# Fitting an antibody to the charged face of a ParE-like toxin

How does one binding surface satisfy both acids and bases? This site, on a ParE-like toxin domain protein from a gammaproteobacterial type II toxin-antitoxin system, set a helix rich in arginine and lysine beside strands bearing carboxylates and tyrosines.

Target sequence: MSDEQNEIDVYESRRFTSALKKLSDSQLKIVEDEIDVIIKTPEIGVAKKGDLSHIRVHKFDVTNSQALLGYCWNETSIEIYLLS

Starting antibody Fv: VH: EVQLVESGGGLVQPGGSLRLSCAASGFTFGGPEAHWVRQAPGKGLEWLGEIEPGLGITDYADSVKGRFTISADTSKNTAYLQMNSLRAEDTAVYYCARMFRGRNGELKIYWGQGTLVTVSS VL: DIQMTQSPSSLSASVGDRVTITCRASQDIIDNLAWYQQKPGKAPKLLIYSASSLQSGVPSRFSGSGSGTDFTLTISSLQPEDFATYYCQQLDDDPLTFGQGTKVEIK

All structures here were computed, and every verdict on binding was a prediction drawn from the modeled interface, not a measurement. Antibody residues are labeled heavy or light, the rest belong to the target, and numbering runs sequentially along each chain.

At the outset, heavy E33, heavy E50, heavy E52 and light D94 surrounded R14 and R15, while heavy R103 paired with D36. Each step altered the best design so far, called the parent.

## Step 1: light L91F

Light L91, in CDR-L3, only grazed R14 and S18. Swapping it for phenylalanine was predicted to be harmless. The ring rested against R14 without a clear benefit, so the parent stayed.

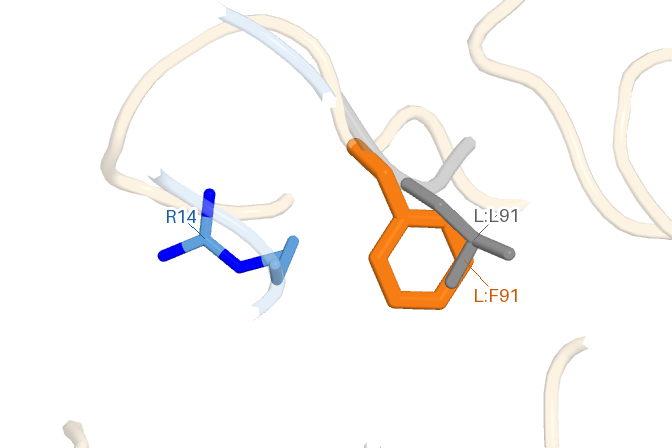
Light L91F near R14, with the old side chain in gray, the new one in orange and the target in blue. Dashes in these pictures mark polar contacts in a single prediction; the text counts only contacts that most of the models share.

## Step 2: heavy G30V + heavy E52F

Heavy G30 in CDR-H1 had no consistent partner, while heavy E52 in CDR-H2 hydrogen-bonded to S13, paired with R15 and touched Y81. Together, the swaps were predicted to be neutral and were not kept. Valine brushed H54, C72, E79 and Y81, and phenylalanine lay against S13 and R15. This packing may have offset the lost glutamate bonds and the contacts lost with L83 and E32.

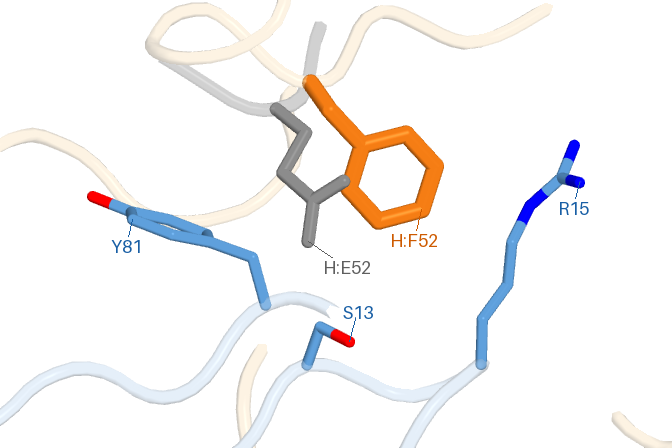
Heavy E52F with S13, R15 and Y81.

## Step 3: heavy G102R

In CDR-H3, heavy G102 scarcely reached V10. Arginine here was predicted to be helpful, and this design became the parent. The new side chain formed a salt bridge with D9 and lay against Y11. Arginine probably suited this strand because its long stem could cover a ring while its charged tip reached an acid.

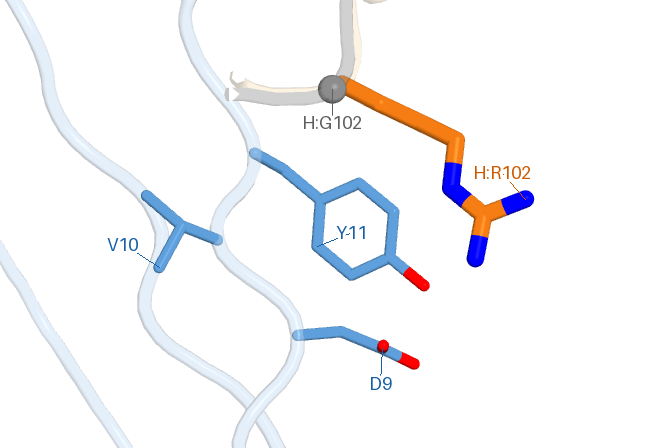
Heavy G102R alongside D9, V10 and Y11.

## Step 4: heavy G54D

Heavy G54 in CDR-H2 hydrogen-bonded to H54 through its backbone. The prediction for aspartate was harmless, leaving the parent in place. It packed against and hydrogen-bonded to H54 and Y81, but sat near the like-charged E79, and heavy E52 lost its bond to S13. Gains and costs plausibly canceled.

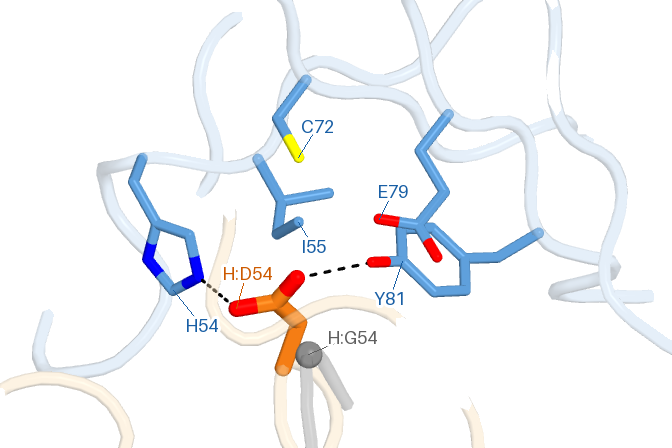
Heavy G54D among H54, I55, C72, E79 and Y81.

## Step 5: heavy T28Y

Heavy T28 in CDR-H1 skimmed N74 and S77. Tyrosine was predicted to make little difference and was set aside. It reached Y11 and E79 and hydrogen-bonded to the latter, so the contacts did not explain the lack of gain.

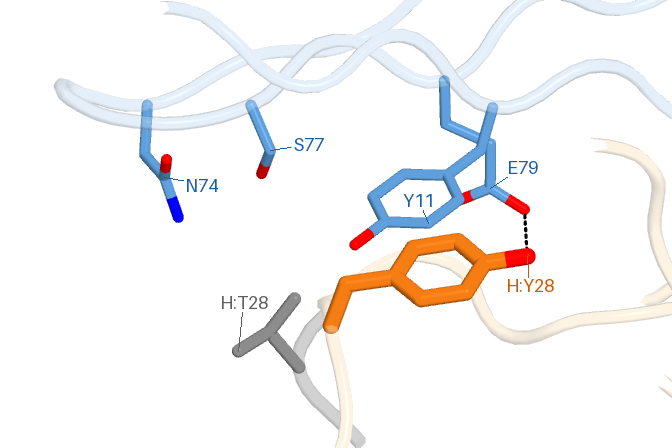
Heavy T28Y with Y11, N74, S77 and E79.

## Step 6: heavy R101K + light L96Y

Heavy R101 in CDR-H3 shared a backbone hydrogen bond with E12, touched T17 and sat near the positive K21. Light L96 in CDR-L3 leaned on R14. The pair was predicted to be harmful and was dropped.

Lysine kept the arginine's contacts, tyrosine added a hydrogen bond to R14, and contacts with I55 and K21 appeared elsewhere. However, light D94 lost its salt bridge to R14. The larger ring may have disturbed that pairing, though neither swap was tested alone.

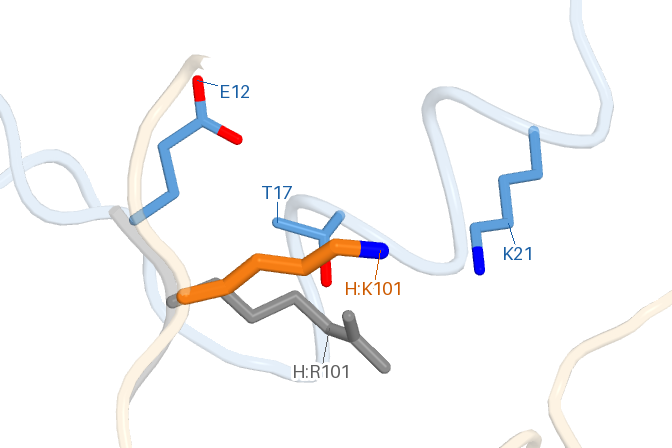
Heavy R101K near E12, T17 and K21.

## Step 7: light I30Y

Light I30 in CDR-L1 rested against K22. Tyrosine came out as harmless in the prediction, and the parent stood. The ring found no lasting partner, suggesting that the K22 contact had contributed little.

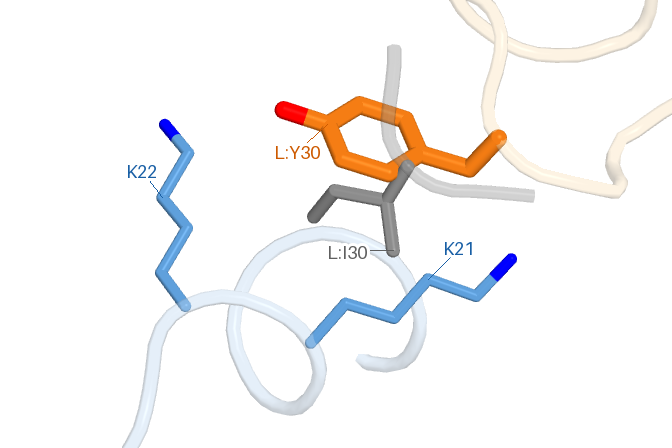
Light I30Y with K21 and K22.

## Step 8: heavy F29W

Heavy F29 in CDR-H1 lay against C72 and N74. Enlarging it to tryptophan was predicted to be neutral, and the swap was not retained. The indole met Y11, S77 and E79, hydrogen-bonding to S77, and heavy L55 reached I55. Heavy R102 lost its hold on Y11, however, so one contact may simply have replaced another.

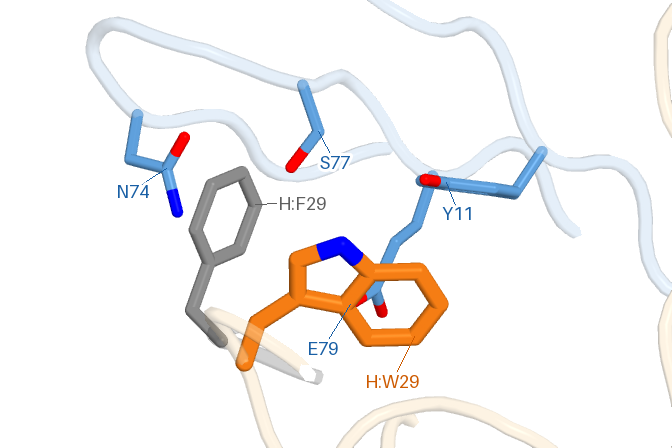
Heavy F29W with Y11, N74, S77 and E79, the old binder overlaid on the new pose.

## Step 9: light N32K

Light N32 in CDR-L1 hydrogen-bonded to K21. Lysine was predicted to be harmless but did not displace the parent. It made only glancing contact with K21, as might be expected of like charges. Other contacts shifted, perhaps in compensation: heavy I57 met R15, for example, while heavy E33 lost its salt bridge to R14.

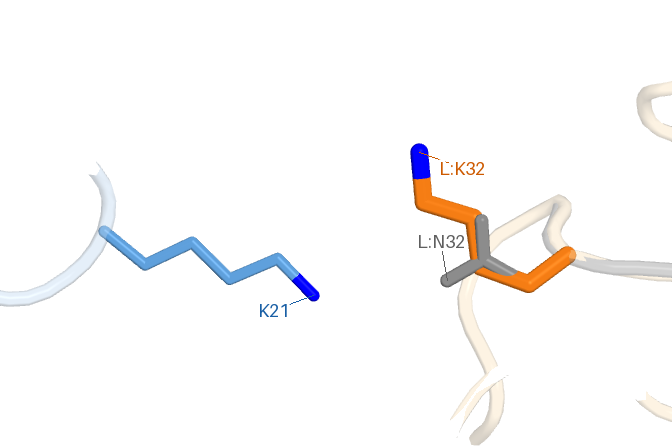
Light N32K and K21, the old binder overlaid on the new pose.

## Step 10: heavy P32L

Heavy P32 in CDR-H1 made only faint contact with E79. Leucine was predicted to be helpful and was carried forward. It packed against Y11 and E79, and the backbone of heavy G31 gained a hydrogen bond to Y81. Replacing the rigid proline may have let the loop settle onto the strands, outweighing the loss of heavy R102's contact with Y11 and heavy R103's backbone bond to V10.

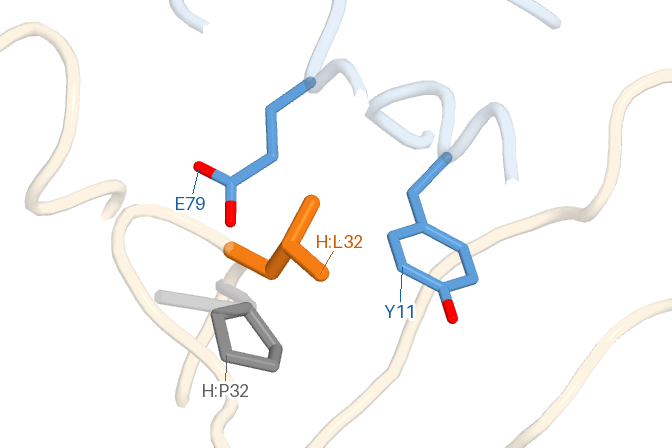
Heavy P32L beside Y11 and E79.

## Step 11: heavy G30R + heavy F100E

Heavy G30 now grazed E79, and heavy F100 in CDR-H3 sat against Y11. Predicted to be helpful, the combination became the new parent. Arginine formed a salt bridge with E79, while glutamate preserved the packing against Y11. Heavy R102 and heavy R103 recovered the contacts lost in step 10, although heavy E33 gave up its salt bridge to R14. The new charge pair was a plausible source of the gain, but the two swaps' contributions could not be separated.

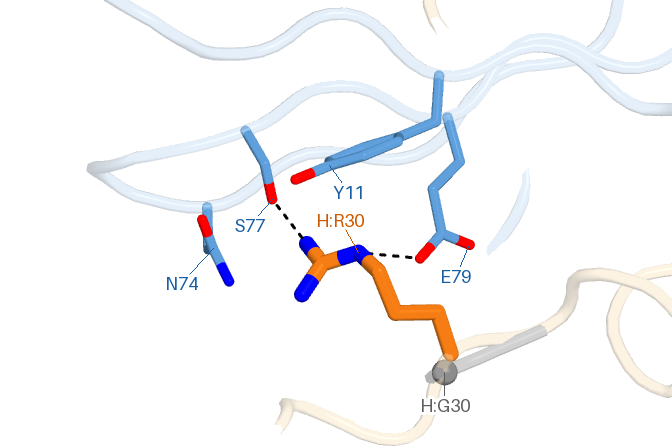
Heavy G30R with Y11, N74, S77 and E79.

## Step 12: light N32D

Light N32 still held its hydrogen bond to K21. Aspartate was predicted to be harmless and was not adopted. It formed a salt bridge with K21 and a hydrogen bond with S18. Since neither charge at this position changed the outcome, the pairing probably counted for little, perhaps because water competed for it.

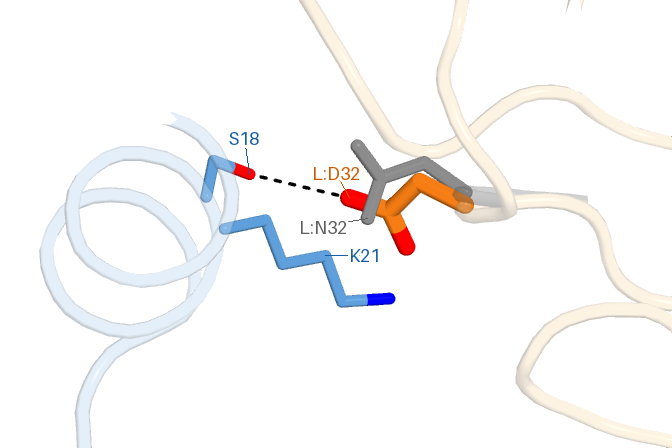
Light N32D near S18 and K21.

## Step 13: heavy N104F

Heavy N104 in CDR-H3 had no regular contact with the target. The predicted effect of phenylalanine was negligible, so the parent remained. The ring lay against E32, a charged residue that likely offered little hydrophobic reward.

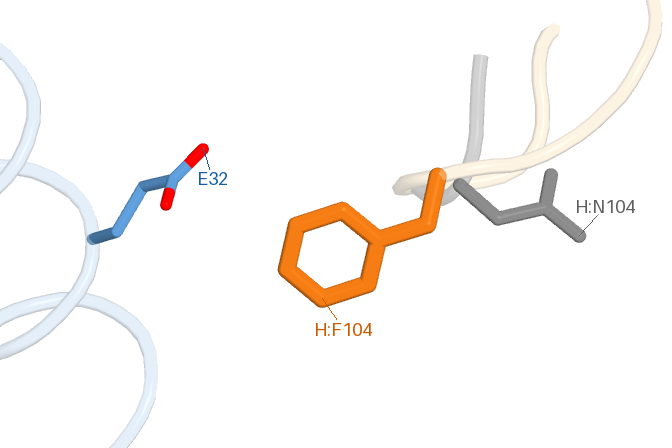
Heavy N104F beside E32.

## Step 14: heavy R101Q

In this parent, heavy R101 bonded to the E12 backbone and touched both T17 and the like-charged R14. Glutamine was predicted to be harmless, with no gain to carry forward. It kept the backbone bond and packed against E12 and T17. Relief from repulsion may have balanced the lost R14 packing.

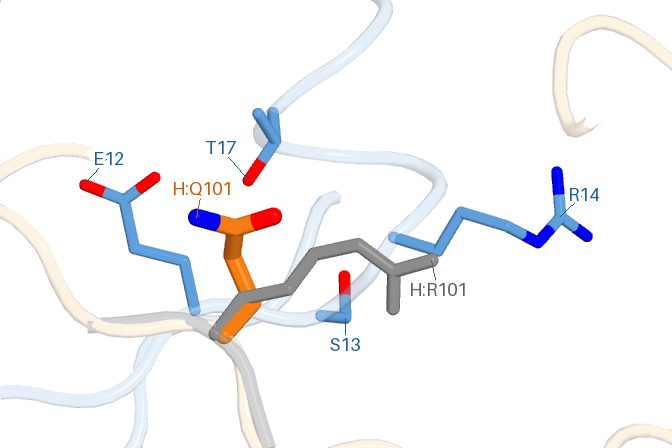
Heavy R101Q with E12, S13, R14 and T17.

## Step 15: heavy R101N

Heavy R101, with its contacts to E12, R14 and T17, was next shortened to asparagine. This too was predicted to be neutral and left the parent unchanged. Packing against R14 and T17 disappeared while the backbone bond to E12 survived, suggesting that the main chain mattered more than the side chain.

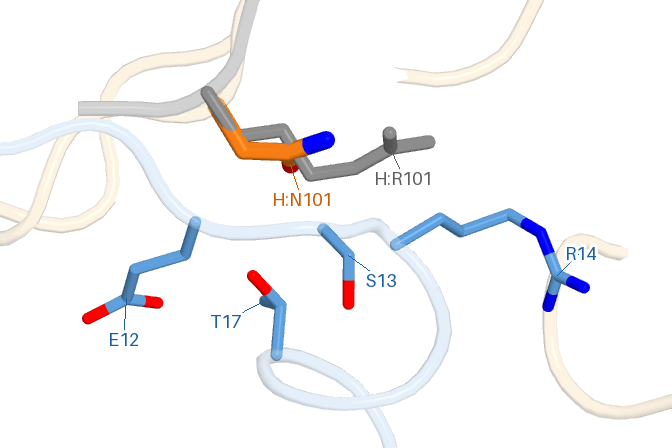
Heavy R101N with E12, S13, R14 and T17.

## Step 16: heavy R101L + light D93Y

Leucine replaced heavy R101 beside E12, R14 and T17, and tyrosine replaced light D93, which had just brushed R14 from CDR-L3. The two were predicted to be harmless together and were not kept. Leucine retained the E12 backbone bond and T17 contact. Tyrosine hydrogen-bonded to K22, as did the light L91 backbone to R14, and the contacts left it unclear why no gain followed.

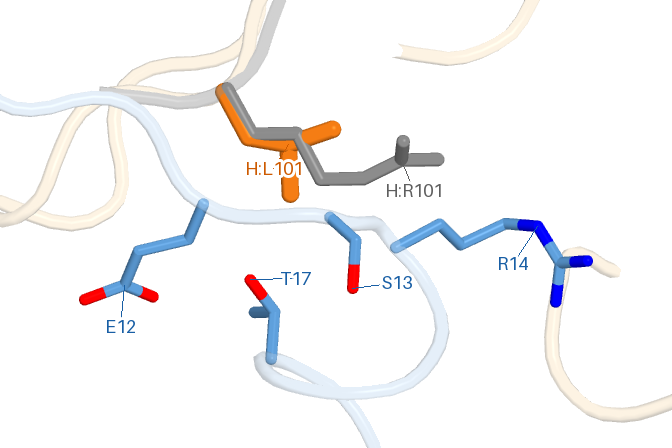
Heavy R101L with E12, S13, R14 and T17.

## What this target wants from a binder

The best design came from step 11 and carried heavy G30R + heavy P32L + heavy F100E + heavy G102R. Its predicted binding was far better than that of the start, with moderate confidence in the modeled interface.

Final sequence: VH: EVQLVESGGGLVQPGGSLRLSCAASGFTFRGLEAHWVRQAPGKGLEWLGEIEPGLGITDYADSVKGRFTISADTSKNTAYLQMNSLRAEDTAVYYCARMERRRNGELKIYWGQGTLVTVSS VL: DIQMTQSPSSLSASVGDRVTITCRASQDIIDNLAWYQQKPGKAPKLLIYSASSLQSGVPSRFSGSGSGTDFTLTISSLQPEDFATYYCQQLDDDPLTFGQGTKVEIK

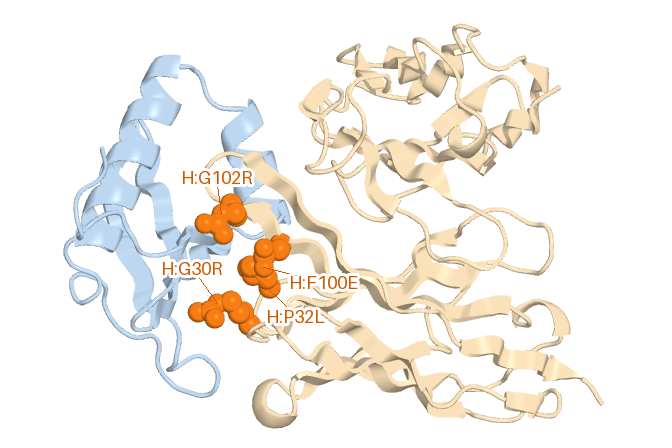
The final complex, with the target in pale blue, the binder in pale orange and side chains that differ from the start as orange spheres.

The predictions favored a binder with its charges sorted by region. On the basic helix, heavy E50 and light D94 paired with R14 and R15, heavy E52 with R15, and light D31 with K21. Across the acidic side, arginines at heavy 30, heavy 102 and heavy 103 reached E79, D9 and D36, respectively, though the first arrived together with heavy F100E.

Between those charges, the favored design placed leucines at heavy 32 and heavy 55 against Y81, covered Y11 with heavy E100 and heavy R102, and tied the CDR-H3 backbone to V10 and E12. Heavy 101 accepted several side chains while keeping its backbone bond.

The predictions gave no reason to add aromatic bulk around the edges or to put a charge on light 32. They argued against heavy R101K + light L96Y and, more tentatively, against pulling light D94 away from R14.